The target is a bacterial calcineurin-like phosphoesterase domain-containing protein: MSLGQVVALLADVHGEQELLRRALALCRTESVETIALLGDLFDRPDQADHCALLLAGWLVIGVYGNHERELALAARQRDLGLRRQTITLLQALRDRIVIEGVCLTHEVTGEDWAFSDALGRVASGVNGSHADQRPRLTFAGHTHYRQARDDRGSLDLSRGRVELDPRRRYLINPGPVVAGQFAIWYRQADVVVFREVDPVASLRVADRRRA

The starting design is a nanobody (VHH), numbered sequentially along its chain: QVQLVESGGGSVQAGGSLRLSCAASGNTDSIDVFGWFRQAPGKEREGVAALHIGFDKTYYADSVKGRFTVSLDNAKNTVYLQMNSLKPEDTALYYCAAQDPIFIGVRLDDKFYDYWGQGTQVTVSA

A model of the two together, with the target as the first chain:
């Protein structure tokens, strides 16, 4: 099983169909093979079908935000009138995914953030006997804050990219799609490139932060 | 664990037909995507056709469109590849494959498939 060689990292769409559409169009131009969803694709059930339809034709892997989890549980119990593609999407999402040394998660837990610590011993969820099994890369959303850090601290994003070192562990948030932000991971070159689509339009319909 | 077993391969003259079968067994309850791949001598393995059960959608490589048809028999848990108007360039070892349901969507690229059969040989003479 492979994530593919060109992976788009999309977090915190919050039902912003036009920004999602523009991000996916850029993904097509960049020959993206896989869309990795980092949670909060939508806020309300009435947005779910539209977002799922935009993702049709893409290979998708991803994790829940709170709204997707609740809707997925409800859809197992009763008919919500959702399209079959939407139900398939909701049923495929997970709380956390670890694949090929990569962790996909919506919210960073204490275990994930302890990768880079001068003391090296605060990682409660990473026991010493399993240290070499920890994910090399953690991709997360939730905070709506574009960020990258390695095991030594925060990284400078002023050049719009992070060149990954195979000997280091990273935590990366691509930024929220609701603000026109996302990222593309090019695995052959091992670089994460931060991308943007029309951020002025996104600010007008901006993140309300309330569910 | 999912196990896939192909059958129906053989030799045929150009213009003929064959039907390949792929019997799936084991933990198949969550499998939504099956694919057919082929590898000719000296070439890389290539995607031929795929079926997404949940959407009842089929996908084909350009080289086989209109000649090959993929289908499913749910009662037998068996995927078929009907191969018509066969050409010598269709000569290859044919594999059945299945995707892990953690992915949504279909690609005709073998790196996205987790479970593989052993293959069945198809030989098309001029």
């Amino acid at each position: 099983m492979s994530l593919g060689q060109v992976v788009a990292l999309l977090a915190d769409v919050h039902g912003e169909q036009e920004l999602l559409r523009r991000a996916l169009a850029l993904c097509r131009t960049e020959s993206v093979e896989t869309i990795a969803l980092l949670g909060d694709l939508f806020d309300r059930p009435d947005q779910a079908d539209h977002c799922a339809l935009l993702l049709a034709g893409w290979l998708v892997i991803g994790v829940y935000g709170n709204h997707e989890r609740e809707l997925a549980l409800a859809a197992r119990q009763r008919d919500l009138g959702l399209r079959r593609q939407t139900i398939t999407l909701l049923q495929a999402l997970r709380d956390r995914i670890v694949i090929e040394g990569v962790c996909l998660t919506h919210e960073v837990t204490g275990e994930d953030w302890a990768f880079s610590d001068a003391l090296g011993r605060v990682a409660s969820g990473v026991n010493g006997s399993h240290a070499d099994q920890r994910p090399r890369l953690t991709f997360a959303g939730h905070t709506h804050y574009r960020q990258a850090r390695d095991d030594r601290g925060s990284l400078d994003l002023s050049r719009g990219r992070v060149e990954l070192d195979p000997r280091r562990r990273y935590l990366i948030n691509p930024g929220p799609v609701v603000a026109g932000q996302f990222a593309i991971w090019y695995r052959q070159a091992d670089v994460v490139v931060f991308r943007e689509v029309d951020p002025v339009a996104s600010l007008r319909v901006a993140d309300r932060r309330r569910a | 664990q999912v196990q896939l077993v192909e059958s129906g391969g053989g030799s045929v003259q150009a213009g003929g037909s064959l039907r390949l079968s792929c019997a799936a067994s084991g933990n198949t309850d969550s499998i939504d995507v099956f694919g057919w791949f082929r590898q000719a001598p000296g070439k890389e393995r290539e995607g031929v056709a795929a079926l997404h059960i949940g959407f009842d959608k089929t996908y084909y490589a350009d080289s086989v469109k209109g000649r090959f048809t993929v289908s499913l028999d749910n009662a037998k848990n068996t995927v078929y590849l009907q191969m018509n108007s066969l050409k010598p360039e269709d000569t290859a070892l044919y594999y059945c494959a299945a995707q892990d349901p953690i992915f949504i969507g279909v690609r005709l690229d073998d790196k996205f498939y987790d479970y593989w059969g052993q293959g069945t040989q198809v030989t098309v003479s001029a």

The site combines the target's N-terminus, Glu33, the stretch from Leu59 to Ile61 and the helical residues Arg84 to Ala92. The nanobody meets it mainly through CDR3, with CDR2 reaching Arg84 and Gln85. All structures and binding effects here come from computation, not experiment. Each variant makes one nanobody mutation in the working design, the best so far, and is compared with it.

The first variant has leucine in place of Lys111, a CDR3 residue that forms a salt bridge with the target's Glu33 and a backbone hydrogen bond with its Ser2. This is predicted to be harmful. No reliable binding arrangement emerges, possibly because leucine cannot pair with the glutamate.

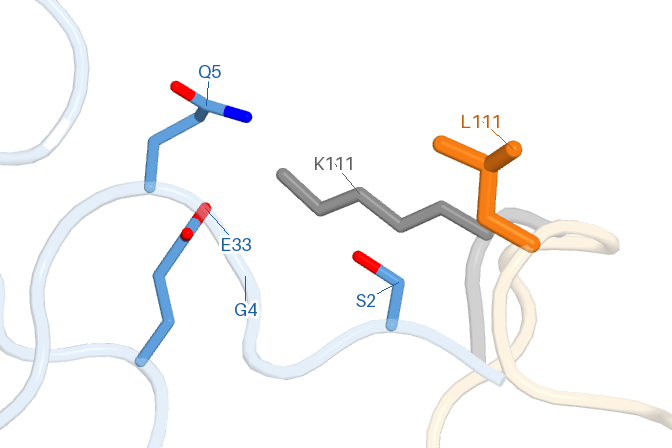
Leucine in place of Lys111 near Ser2 and Glu33, with the old side chain gray, the new one orange and target residues blue. The close-ups each come from a single predicted structure, whose polar contacts are dashed; some don't hold up in repeat predictions, and the text doesn't count them.

Next comes tryptophan in place of Phe103, which rests against the target's Met1, Leu3, Leu59, Ile61 and Ile99. The mutation is predicted to be harmless but brings no gain, so phenylalanine stays. The larger ring adds target Ser2 and Thr34 and loses Ile99, while the nanobody's Asp100 leaves Met1. These changes may cancel out.

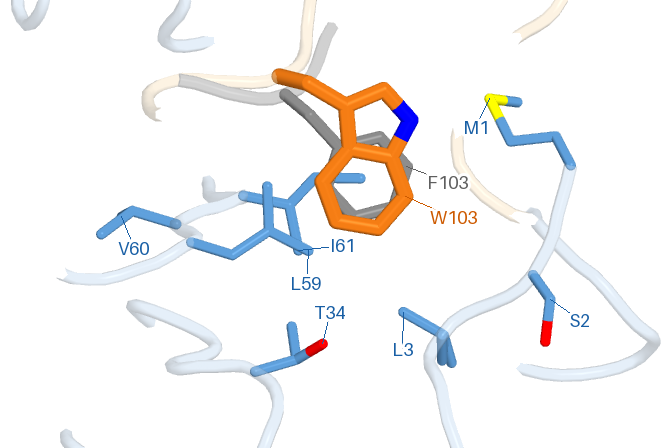
Tryptophan in place of Phe103, with target Met1, Leu3, Thr34, Leu59 and Ile61.

Valine in place of Asp100 alters a CDR3 residue lying against the target's Met1. The prediction is that it is harmful, and the complex becomes uncertain. A branched, nonpolar side chain may suit the loop poorly here, though the contacts do not explain the result.

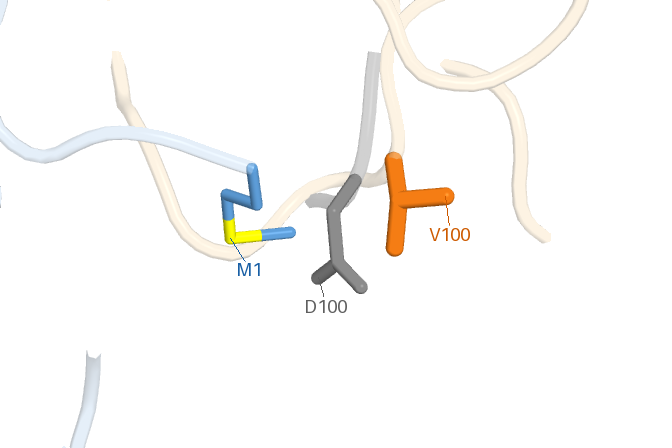
Valine in place of Asp100, beside target Met1.

The nanobody's Ile104 contacts the target's Val60, Leu89 and Ala92, and hydrogen-bonds to Val60 backbone to backbone. Asparagine in place of Ile104 is predicted to be harmful. It yields no dependable model, probably because a polar amide finds few partners among these nonpolar side chains.

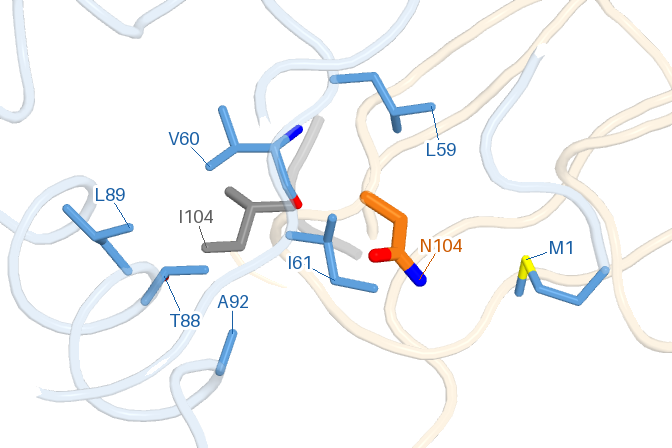
Asparagine in place of Ile104, overlaid on the earlier design's pose near target Val60, Leu89 and Ala92.

Glutamine in place of Ile102 changes the side chain that covers the target's strand residues Ile61 and Ile97. The predicted effect is harmful, with no clear placement of the nanobody. Two isoleucines likely make a poor setting for an amide.

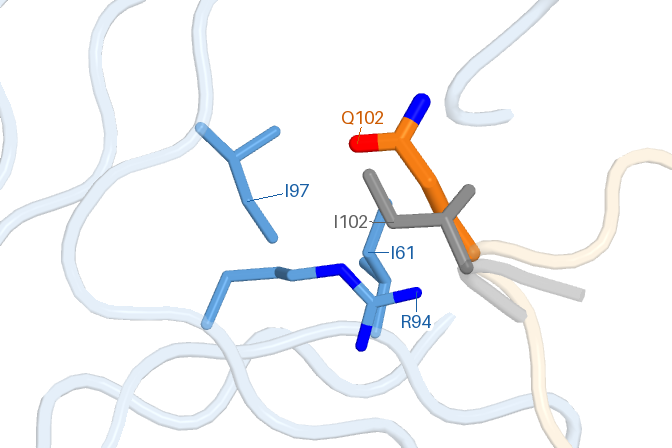
Glutamine in place of Ile102, with target Ile61, Arg94 and Ile97.

Threonine in place of Asp109 removes a negative charge close to the target's similarly charged Glu33. It is predicted to be harmful, leaving the binding mode unresolved. Easing repulsion would normally help, so the contacts offer no explanation; the aspartate may support CDR3 itself.

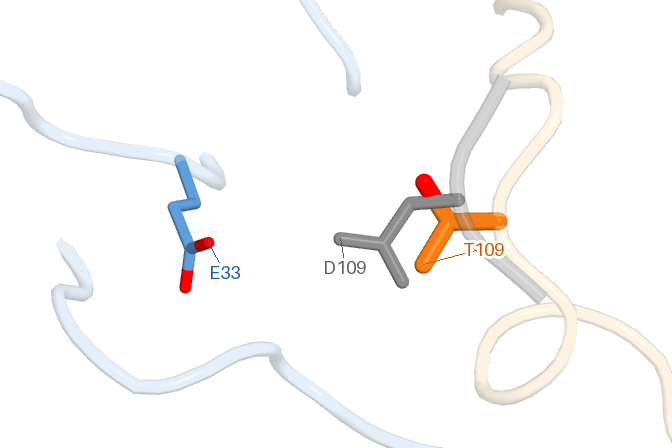
Threonine in place of Asp109, near target Glu33.

Serine in place of Lys111 returns to the residue that meets the target's Ser2 and Glu33. This variant is predicted to be harmful and gives no trustworthy complex. Since both a nonpolar and a small polar replacement fare worse, lysine's charge and reach probably matter.

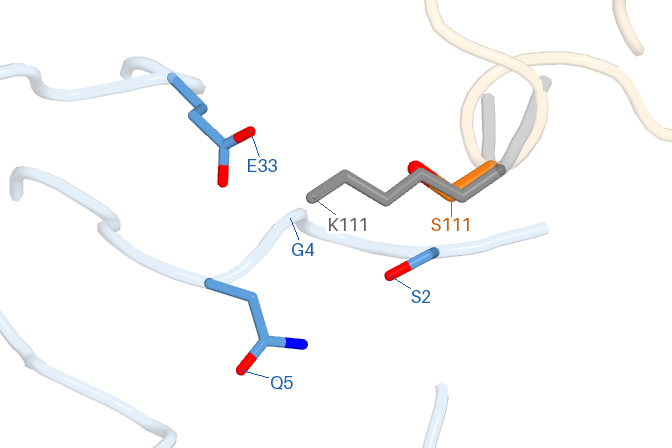
Serine in place of Lys111, overlaid on the earlier design's pose near target Ser2 and Glu33.

With leucine in place of Arg107, the mutation falls on a residue that touches the target's Leu59 and holds its Glu33 by a salt bridge and a hydrogen bond to the backbone. The change is predicted to be harmful, and the model loses its certainty. Leucine might still suit Leu59, but it can make neither polar interaction.

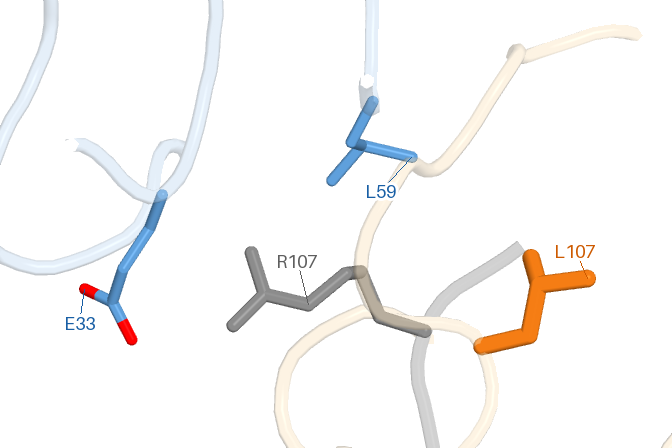
Leucine in place of Arg107, with target Glu33 and Leu59.

Arginine in place of Ile104 brings a long, charged side chain to the position facing the target's Val60, Leu89 and Ala92. It is predicted to be harmful. No convincing arrangement results, plausibly because burying a charge on this nonpolar patch is costly.

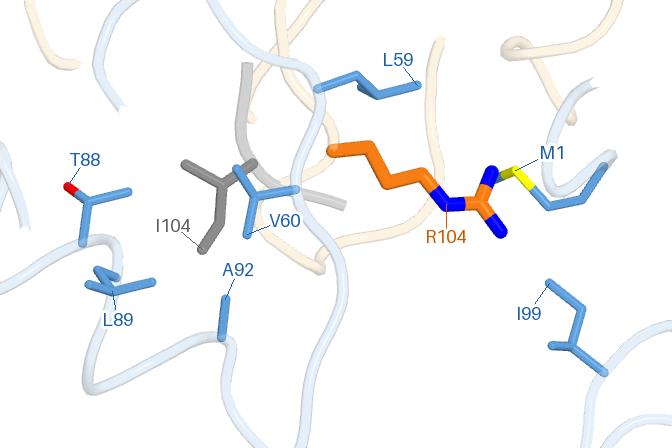
Arginine in place of Ile104, overlaid on the earlier design's pose near target Val60, Leu89 and Ala92.

Histidine in place of Gly105 adds a side chain where CDR3 only grazes the target's Trp58 and Leu59. The prediction is again harmful, with the nanobody's position in doubt. The ring may lack room, or the loop may need glycine's conformational freedom.

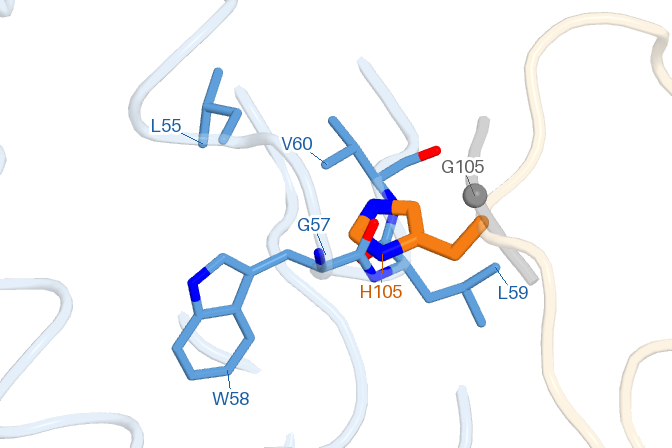
Histidine in place of Gly105, overlaid on the earlier design's pose near target Trp58 and Leu59.

Phenylalanine in place of Ile104 sets an aromatic ring at the position that contacts the target's Val60, Leu89 and Ala92. It is predicted to be very helpful, and this becomes the working design. The residue keeps Leu89 and Val60, including the backbone bond, and trades Ala92 for Leu55, Ala56 and Thr88. Fuller coverage of the nonpolar patch seems to outweigh losses elsewhere: the nanobody's Phe103 leaves Ile99, and its Arg107 and Lys111 lose their hydrogen bonds to the target backbone.

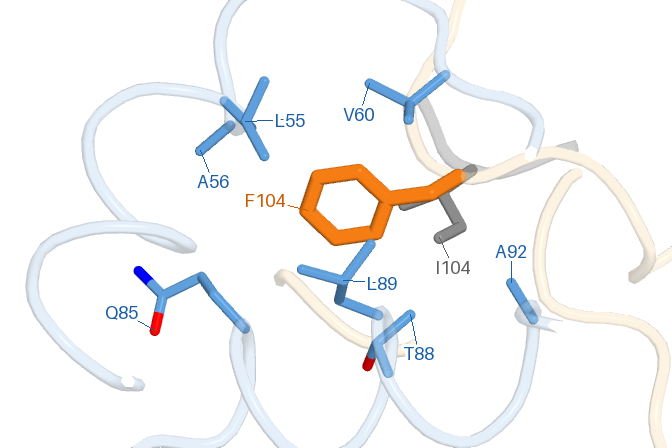
Phenylalanine in place of Ile104, among target Leu55, Ala56, Val60, Thr88 and Leu89.

Tyrosine in place of Phe103 adds a hydroxyl to a ring that now touches the target's Met1, Leu59 and Ile61. This is predicted to be strongly helpful and is carried forward alongside Phe104. Tyrosine keeps only the Leu59 contact but hydrogen-bonds to the backbone of target Ser2, while the nanobody's Phe55 gains target Ala56. The hydroxyl probably anchors the target's N-terminus in a way neither phenylalanine nor tryptophan did.

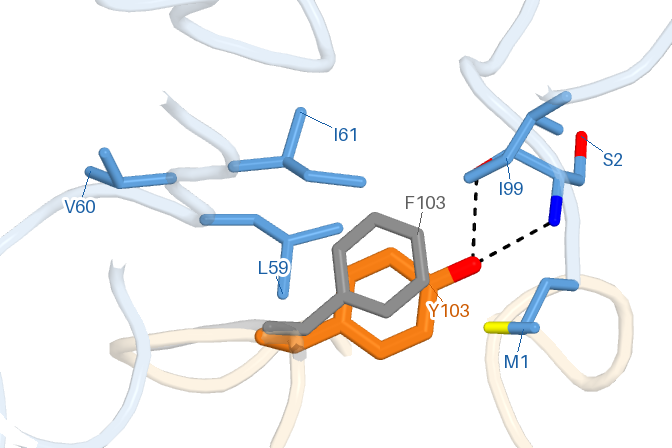
Tyrosine in place of Phe103, with target Met1, Ser2, Leu59 and Ile61.

Serine in place of Asp100 revisits the contact with the target's Met1. It is predicted to be harmless, with no advantage, and is not adopted. Serine keeps the contact, so the negative charge looks dispensable. Given valine's result in the earlier background, a small polar residue may be what counts.

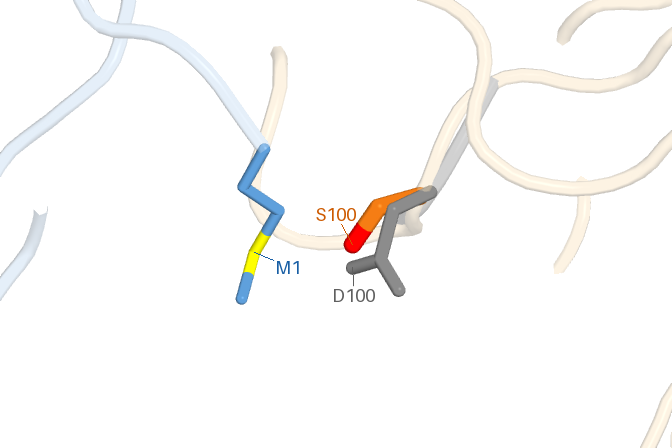
Serine in place of Asp100, beside target Met1.

Methionine in place of Phe104 swaps out the ring that now spans the target's Leu55, Ala56, Val60, Gln85, Thr88 and Leu89. The mutation is predicted to be harmful, so phenylalanine remains. Methionine keeps the backbone bond to Val60 but loses Ala56 and Gln85. The nanobody's Phe55 also leaves Ala56 and picks up Arg84, and its Tyr103 gains Ile61. A flexible chain apparently fills this patch less well than a broad ring.

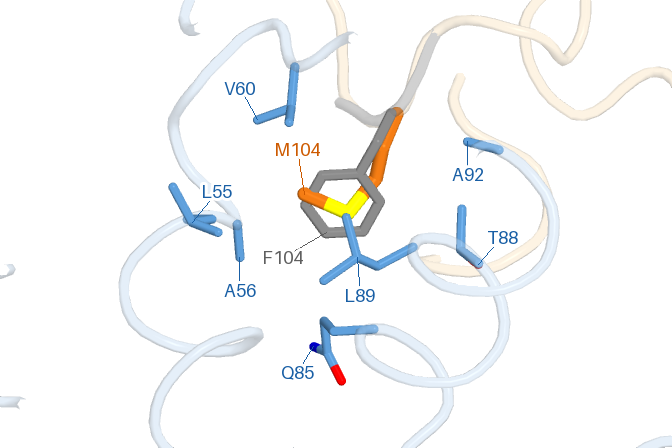
Methionine in place of Phe104, among target Leu55, Ala56, Val60, Gln85, Thr88 and Leu89.

Glycine in place of Ile102 removes a side chain now contacting the target's Met1, Ile61, Arg94 and Ile97. It is predicted to be severely harmful. Glycine only brushes the surface, and a new contact between the nanobody's Tyr103 and Met1 does not compensate. Together with glutamine's result, this suggests a need for nonpolar bulk.

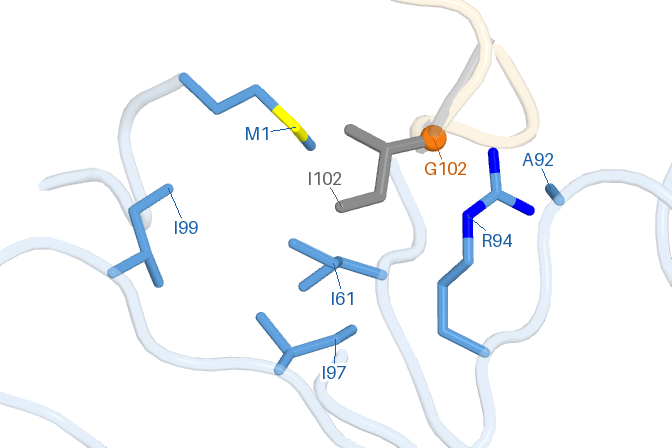
Glycine in place of Ile102, with target Met1, Ile61, Arg94 and Ile97.

Proline in place of Asp32 alters a CDR1 residue that has only a faint contact with the target's Thr88. The predicted effect is harmless, and the working design stands. Proline makes no consistent contact, although the nanobody's Arg107 regains a salt bridge with target Glu33. The position seems too peripheral to matter much.

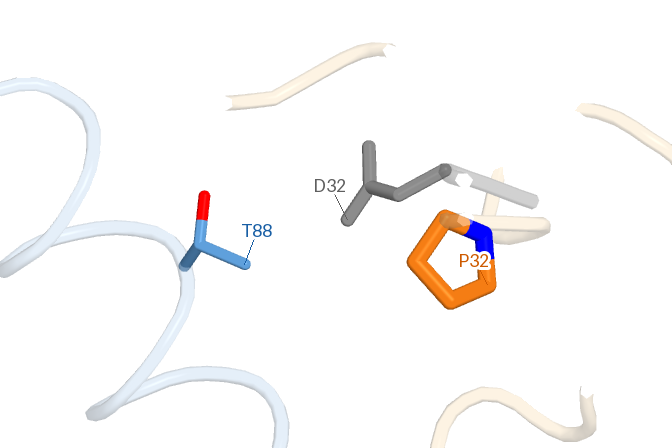
Proline in place of Asp32, near target Thr88.

The best design carries tyrosine in place of Phe103 and phenylalanine in place of Ile104. It is predicted to be far better than the start, with a confidently modelled interface: QVQLVESGGGSVQAGGSLRLSCAASGNTDSIDVFGWFRQAPGKEREGVAALHIGFDKTYYADSVKGRFTVSLDNAKNTVYLQMNSLKPEDTALYYCAAQDPIYFGVRLDDKFYDYWGQGTQVTVSA

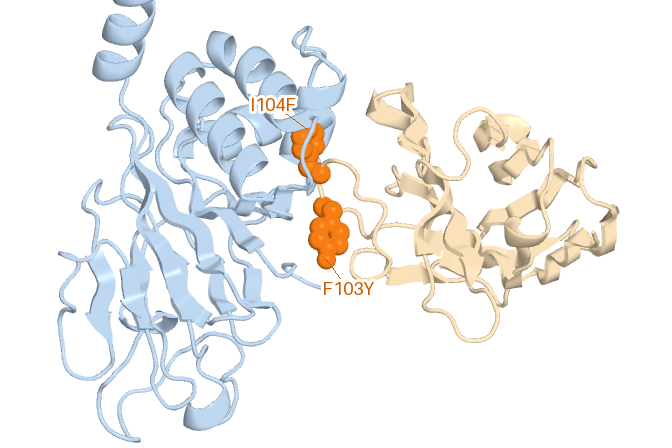
The whole final complex, with the target pale blue, the nanobody pale orange and the side chains that differ from the start as orange spheres.

The predictions favor a nanobody whose CDR3 positions 102 to 104 carry the interface. Position 102 wants a nonpolar side chain such as isoleucine over the target's Ile61 and Ile97. Position 103 does best with tyrosine, whose hydroxyl can reach the backbone of target Ser2. Position 104 prefers phenylalanine, spread across the target's Leu55, Ala56, Val60, Thr88 and Leu89 with its backbone bonded to Val60.

Around this core, the predictions favor keeping the positive Arg107 and Lys111 near the target's Glu33, along with Gly105 and, despite its charge, Asp109. Position 100 accepts aspartate or serine, and position 32 tolerates proline. They argue against polar or charged side chains at 104, glutamine or glycine at 102, valine at 100, and uncharged replacements for the two basic residues.